# Replacements in a minibinder against NusB

The target was NusB, a bacterial transcription antitermination protein. The site was a mostly helical surface with adjoining loops, and the binder was a 63-residue, three-helix miniprotein.

Target sequence: MTTENNKPPVKTANQRGAARLAAVQALYQMDIGGTGVLEVVAEYETHRLGQEIDGETYLKADASWFRSIVAGVVRDQTKIDPLIRQALQDDWSLARVDSTVRAILRAGTFELLERKDVPIAVIVTEYVEIAHAFFQEDEPKLVNAVLDRIAKQVRVPAVK

Starting binder: MFTEEDLRAIEKFESYKKLAKEGKFTKKHFEEARKLHRKMVSTSPHNLEFFYLYVQIIFLLRR

Structure prediction before any mutation:
């Protein structure tokens, strides 16, 4: 049953999806504001991951999942950023992409590297859905293409 | 300190949050909120607060 679509294209999230969005937010903060990883993680675990808005608890993020992504991006930065740069393939530098796109790509790349227990399609779909929350034009397609290319690089079996 | 422009933007984000809570947040509101968020994060010393205000709306839409 299709109605006239006046709604933004946003999909419901679970606790891991909330943790992913929170991680994108934290990575953006570190990128723009220069805040260190320990300070950001402490701030978010104390104040941001299960916040009440106007007396209503609106979403609980999985704190362990959140911390793993944010700390992992920082730890693995020297692997993550070159992978993104290579997958962008055109004259783009990583510095030229939107700061929110960059945060999404960093978090997604970390999960592709370190969350081998999570299927590629799940990771790519989740970060593309986050991109849809922020963008309506080409950015979700860019995120999809970049993460898919990275997955092909980092999820290759040792044989074959 | 918040400027007059900051205060006007905060009021706008609060109205968007109310619309999101009520299920009345539209594609047009999304375009406006995204543009306002981008403007405020680039021009205000309170850029992180404006990013958080926008993300709160996104959390509400994704619930």
């Amino acid at each position: 049953m299709t109605t006239e679509n006046n709604k933004p294209p946003v999909k419901t999230a679970n606790q891991r999806g909330a943790a992913r969005l929170a991680a994108v937010q934290a990575l953006y903060q570190m990128d723009i504001g220069g805040t260190g990883v320990l300070e950001v993680v402490a701030e978010y675990e104390t104040h941001r991951l299960g916040q009440e808005i106007d007396g209503e608890t609106y979403l609980k993020a999985d704190a362990s999942w959140f911390r793993s992504i944010v700390a992992g991006v920082v730890r693995d930065q020297t692997k993550i950023d070159p992978l993104i740069r290579q997958a962008l393939q055109d004259d783009w530098s990583l510095a030229r992409v939107d700061s929110t796109v960059r945060a999404i790509l960093r978090a997604g790349t970390f999960e592709l590297l370190e969350r081998k227990d999570v299927p590629i399609a799940v990771i790519v779909t989740e970060y593309v859905e986050i991109a849809h929350a922020f963008f309506q034009e080409d950015e979700p397609k860019l995120v999809n293409a970049v993460l898919d290319r990275i997955a092909k690089q980092v999820r290759v079996p040792a044989v074959k | 300190m918040f400027t007059e422009e900051d205060l006007r933007a905060i009021e706008k984000f609060e109205s968007y949050k109310k619309l999101a809570k009520e299920g009345k947040f539209t594609k047009k509101h999304f375009e406006e909120a995204r543009k306002l968020h981008r403007k405020m994060v680039s021009t205000s010393p309170h850029n992180l607060e404006f990013f958080y205000l926008y993300v709160q709306i996104i959390f509400l839409l994704r619930r």

Initially, binder helix 3 lay across target L21, Q25, Y28, A133 and F134, while helix 2 reached target A133, F134 and F135. All structures and outcomes here came from computer predictions, and none was checked at the bench. Each mutant was compared with the reference, meaning the best design up to that point.

## Mutant 1: R38W

The predicted verdict on R38W was a loss. In helix 2, R38 had formed a salt bridge with target D98 and rested against target F135. With tryptophan, the binder could not be placed reliably. The position probably suited a flexible, positively charged side chain, and R38 stayed.

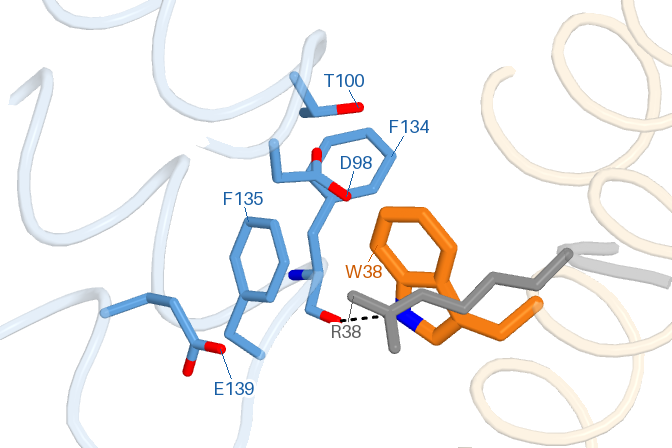
R38W near target D98, F135 and E139, with the old side chain gray, the new one orange and target residues blue. Each close-up shows one of several predicted models, with close polar atoms joined by dashes; only those that persist from model to model count as bonds in the text.

## Mutant 2: L48V+F59M

L48V+F59M amounted to a predicted improvement and became the reference. In helix 3, V48 kept leucine's contact with target Q29. M59 still touched target A18, L21 and A22, but gave up target Y58 and L59. Binder R34 gained a hydrogen bond to the target A133 backbone, while contacts with target N6 and P8 disappeared. Flexible methionine may have fitted the alanine-lined patch better, though neither replacement was tested alone.

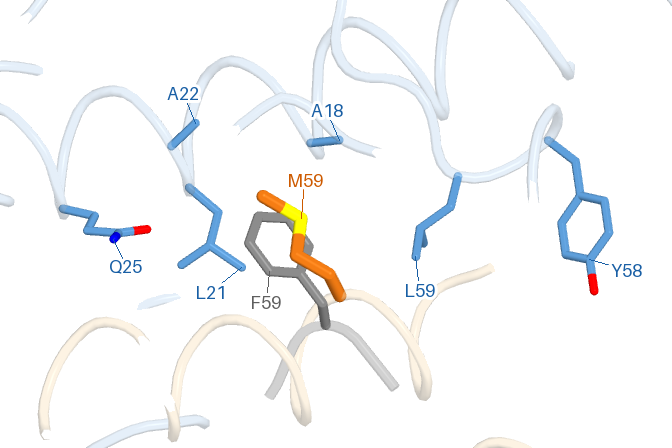
F59M among target A18, L21, A22, Y58 and L59.

## Mutant 3: H37W

The short version for H37W: likely better binding. Histidine in helix 2 had touched target F134, whereas tryptophan covered both F134 and F135. Binder R34 also picked up a hydrogen bond to target Q136. The larger ring plausibly buried more of the aromatic patch, and W37 was carried forward.

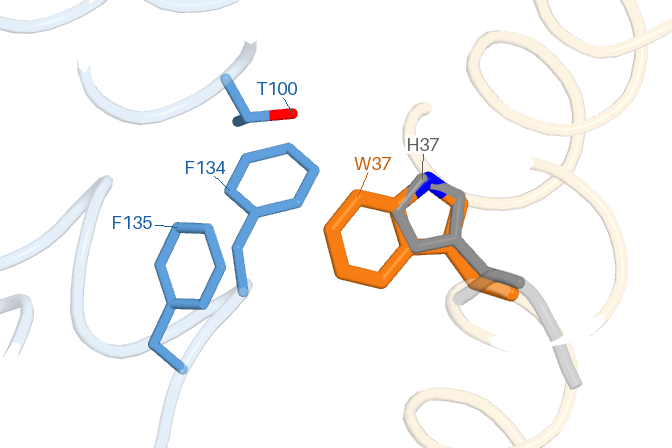
H37W beside target T100, F134 and F135.

## Mutant 4: W37T+Y54I

When W37T+Y54I was introduced into the reference, predicted binding declined sharply. W37 had covered target F134 and F135, while Y54 in helix 3 had touched target F134 and hydrogen-bonded to the A133 backbone. The mutant had no dependable binding arrangement. Two short, branched side chains probably could not replace those rings, but their separate costs were unknown.

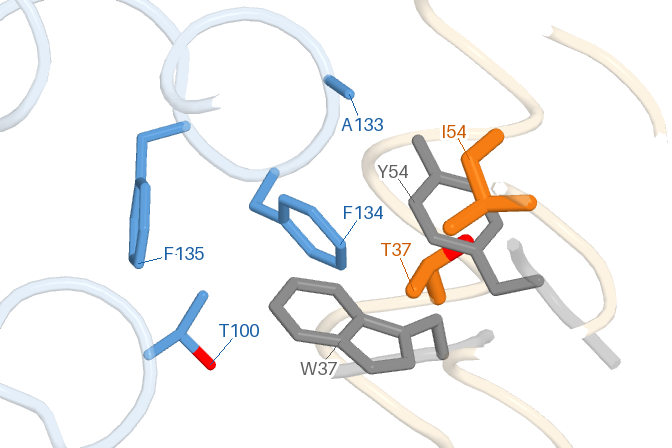
W37T+Y54I around target T100, A133, F134 and F135.

## Mutant 5: V48H

The V48H mutant's computed affinity decreased. Histidine touched target Q29 just as valine had, and new contacts even appeared, from binder W37 to target T100 and from binder R62 to the target E129 backbone. The contacts did not explain the loss, and V48 remained.

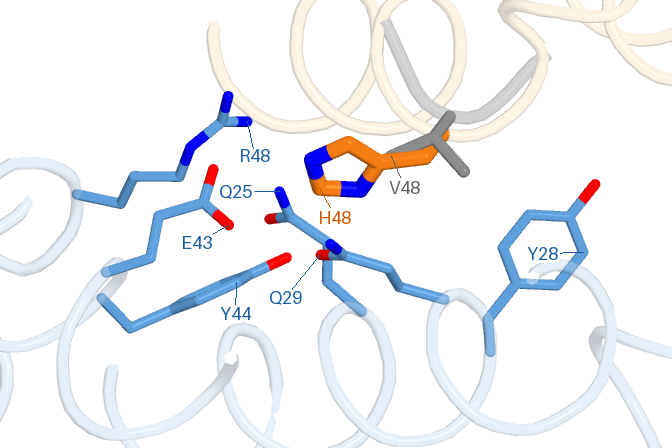
V48H near target Q25, Y28 and Q29.

## Mutant 6: F51V

Making F51V sent predicted binding far down. From helix 3, F51 had spanned target Q25, Y28, T100 and F134, of which valine kept only Y28. Valine was presumably too short to bridge the two target rings, so being hydrophobic was not enough.

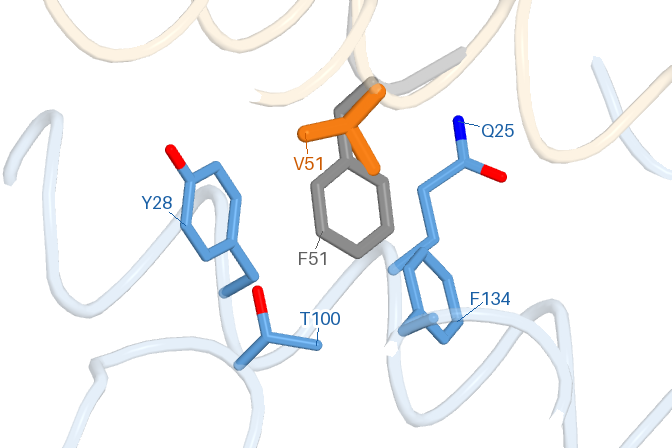
F51V among target Q25, Y28, T100 and F134.

## Mutant 7: W37L+Y52W

For W37L+Y52W, the computed verdict was a heavy loss. L37 held on to target F134 but lost F135, while W52 in helix 3 touched target Q25 and R48 as tyrosine had. Binder R34, R38 and I58 lost contacts with target A133, F135 and F134, respectively. That pattern suggested a loosened hold on the aromatic patch, although the added bulk at binder position 52 could also have contributed.

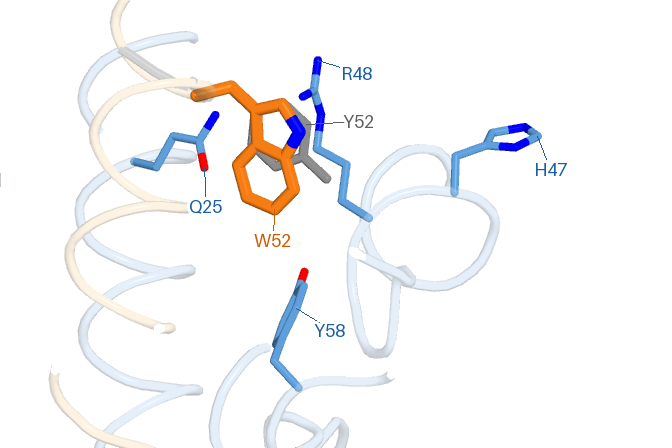
Y52W beside target Q25, H47, R48 and Y58.

## Mutant 8: F51K

In summary, F51K was a major predicted setback. Phenylalanine had sat among target Q25, Y28, T100 and F134, and with lysine no trustworthy placement emerged. Lysine had length, but burying its charge in these largely nonpolar surroundings was probably costly.

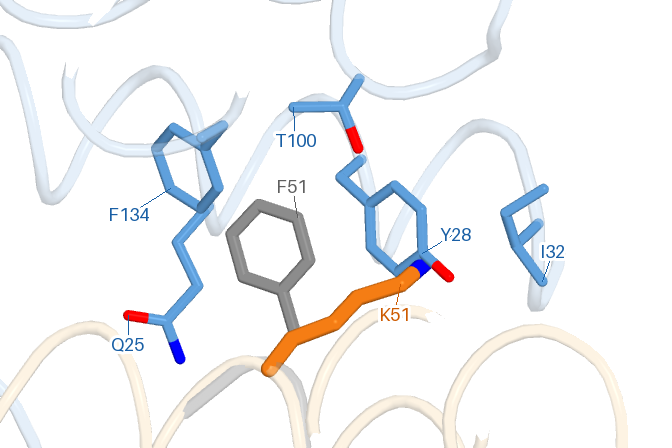
F51K laid onto the earlier design's pose, near target Y28, T100 and F134.

## Mutant 9: N47P

In short, N47P was expected to bind better, and it became the reference. Both residues only grazed target Y28 and I32, so the contacts offered no explanation. One possibility was that proline's restricted backbone helped organize the beginning of helix 3.

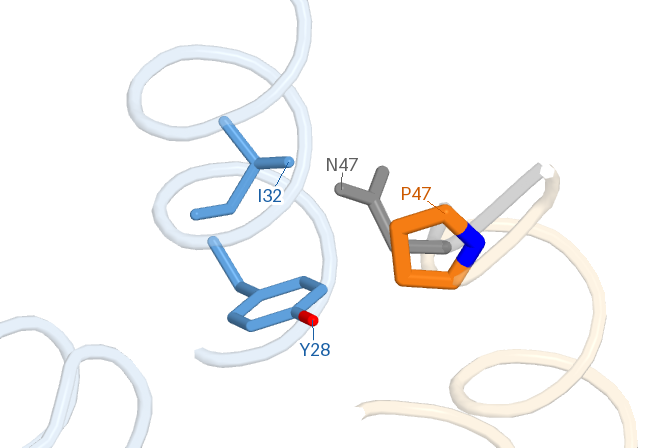
N47P near target Y28 and I32.

## Mutant 10: R62D

With R62D in the reference, modelled binding declined. Near the end of helix 3, arginine had brushed target G17, L21, E129 and I130, whereas aspartate only skimmed target N14. The binder shifted, and its L60 lost contact with target I53. A negative charge near target E129 may have been unfavorable.

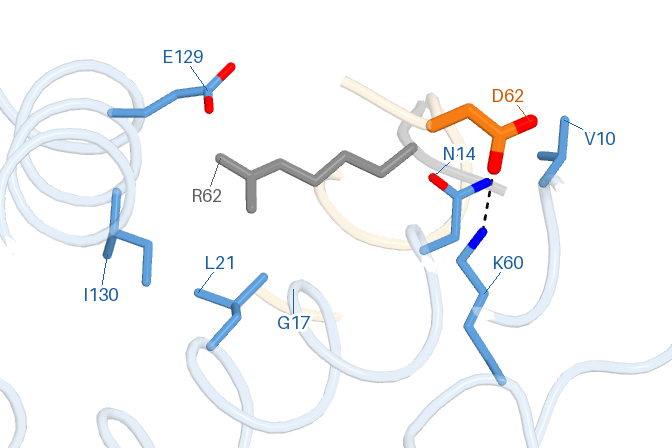
R62D near target N14, G17, L21, E129 and I130.

## Mutant 11: I58L

Predicted affinity increased for I58L, which was kept. Both isomers sat in helix 3 against target L21, A133 and F134. Binder R62 settled against target G17, while binder L60 lost target I53. With the direct partners unchanged, leucine's shape or greater preference for helices may have made the difference.

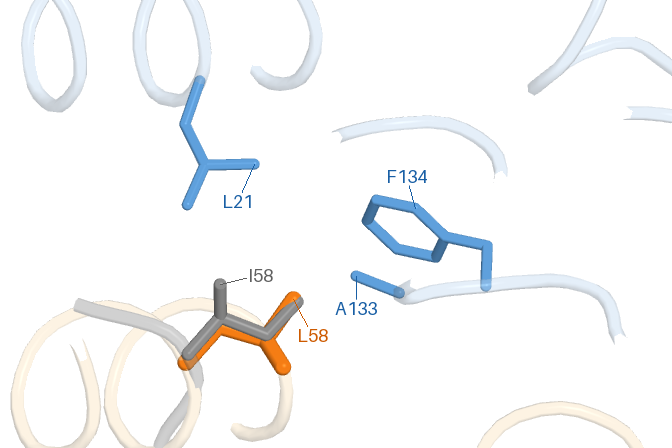
I58L against target L21, A133 and F134.

## Mutant 12: F51M+Y52Q

Making F51M+Y52Q raised predicted binding, and the pair joined the reference. M51 retained target Y28, T100 and F134, dropping Q25. Binder Y52 had by then only brushed target Q25 and H47, whereas Q52 lay against target R48 and hydrogen-bonded to it. Binder R34 gained a hydrogen bond to the target H132 backbone, and binder V55 met target F134.

Methionine apparently offered the reach that valine lacked without lysine's charge. The gain itself could not be assigned to either replacement alone.

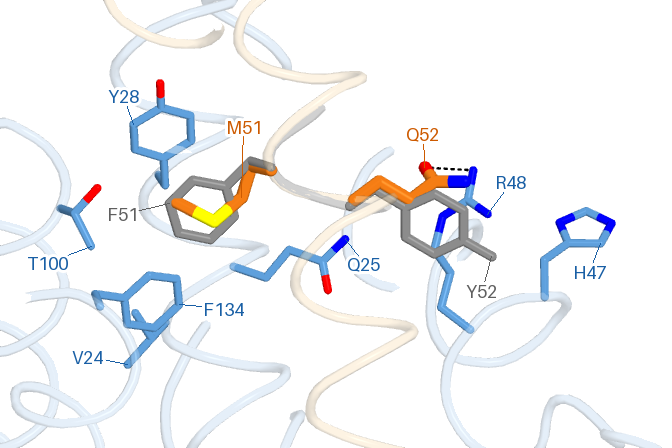
F51M+Y52Q among target Q25, Y28, R48, T100 and F134.

## Mutant 13: Q52E

The predicted verdict on Q52E was neutral, so Q52 stayed. Glutamate lost the hydrogen bond and packing with target R48 and made only glancing contact with target Q25. That hydrogen bond therefore seemed dispensable.

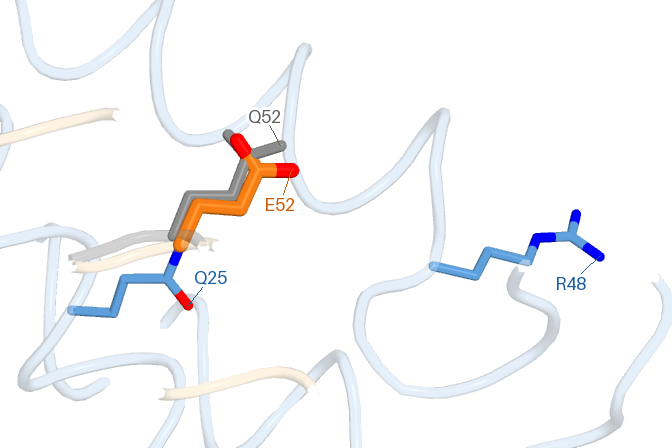
Q52E near target Q25 and R48.

## Mutant 14: Q52E+Y54F

Q52E+Y54F came out as a neutral change in the predictions and was not adopted. This time E52 formed a salt bridge with target R48 in place of glutamine's hydrogen bond. F54 kept target F134 but lost the hydrogen bond to the target A133 backbone, which gained one from binder R34. Tyrosine's ring probably mattered more than its hydroxyl, though the new interactions might have masked a cost.

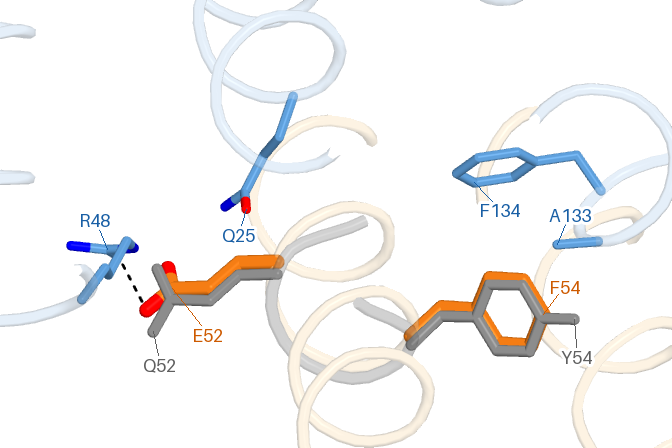
Q52E+Y54F beside target Q25, R48, A133 and F134.

## Mutant 15: K39Y+L58I

The short version for K39Y+L58I: no predicted change, and the reference stood. Position 39 in helix 2 had no lasting target contact with either residue, and I58 kept target L21, A133 and F134. Binder K21 gained a salt bridge with target D54 and contact with E56, while binder R34 switched its hydrogen bond from target H132 to Q136. Undoing I58L might have carried a cost that K39Y offset, but the pair could not establish that.

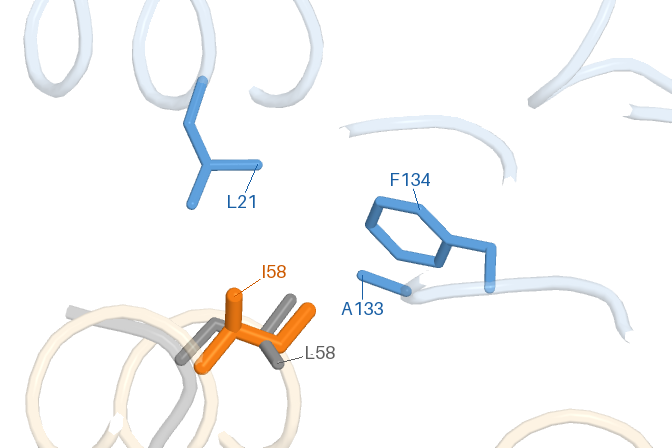
L58I against target L21, A133 and F134.

## Mutant 16: E31D

When E31D was introduced, computed binding held steady, and E31 was retained. In helix 2, glutamate had hardly reached target Q136, whereas aspartate hydrogen-bonded to it. Binder K21 again engaged target D54 and E56. Competition with water may have left these polar contacts with little net value.

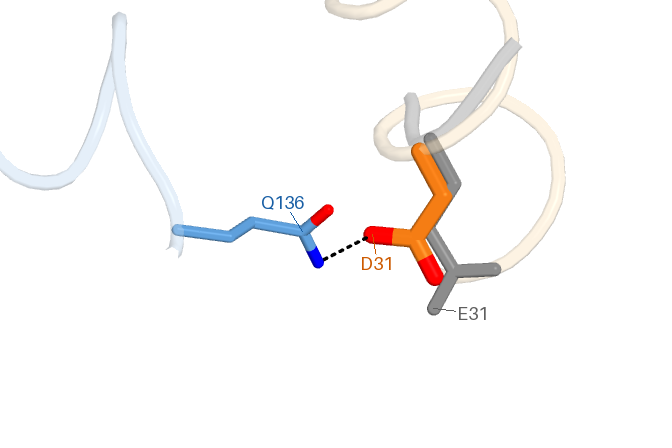
E31D beside target Q136.

## The resulting design

The best design carried H37W+N47P+L48V+F51M+Y52Q+I58L+F59M. It was predicted to bind far better than the start, with a confidently modelled interface.

Final sequence: MFTEEDLRAIEKFESYKKLAKEGKFTKKHFEEARKLWRKMVSTSPHPVEFMQLYVQILMLLRR

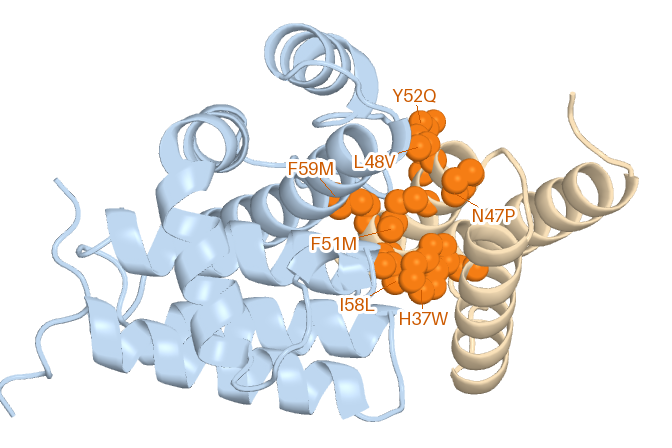
The whole final complex, with NusB pale blue, the binder pale orange and side chains that differ from the start as orange spheres.

## What NusB wanted from a binder

The predictions favored thorough coverage of target F134 and its neighbors. On the binder, that meant a large aromatic at 37, a nonpolar side chain with enough reach at 51 (methionine or phenylalanine), a ring at 54, and aliphatic residues at 55 and 58. Binder V48 and M59 extended the packing toward target Q29 and A18, with proline preferred at 47.

Around this core, the favored designs kept R34 near the target backbone and arginines at 38 and 62, with R38 finally pairing with target E139. Binder position 52 accepted glutamine or glutamate, and extra polar contacts did not reliably help.

The predictions argued against valine or lysine at binder position 51, tryptophan at 38, histidine at 48 and aspartate at 62. Shrinking W37 also looked risky, although it was only tried alongside other replacements.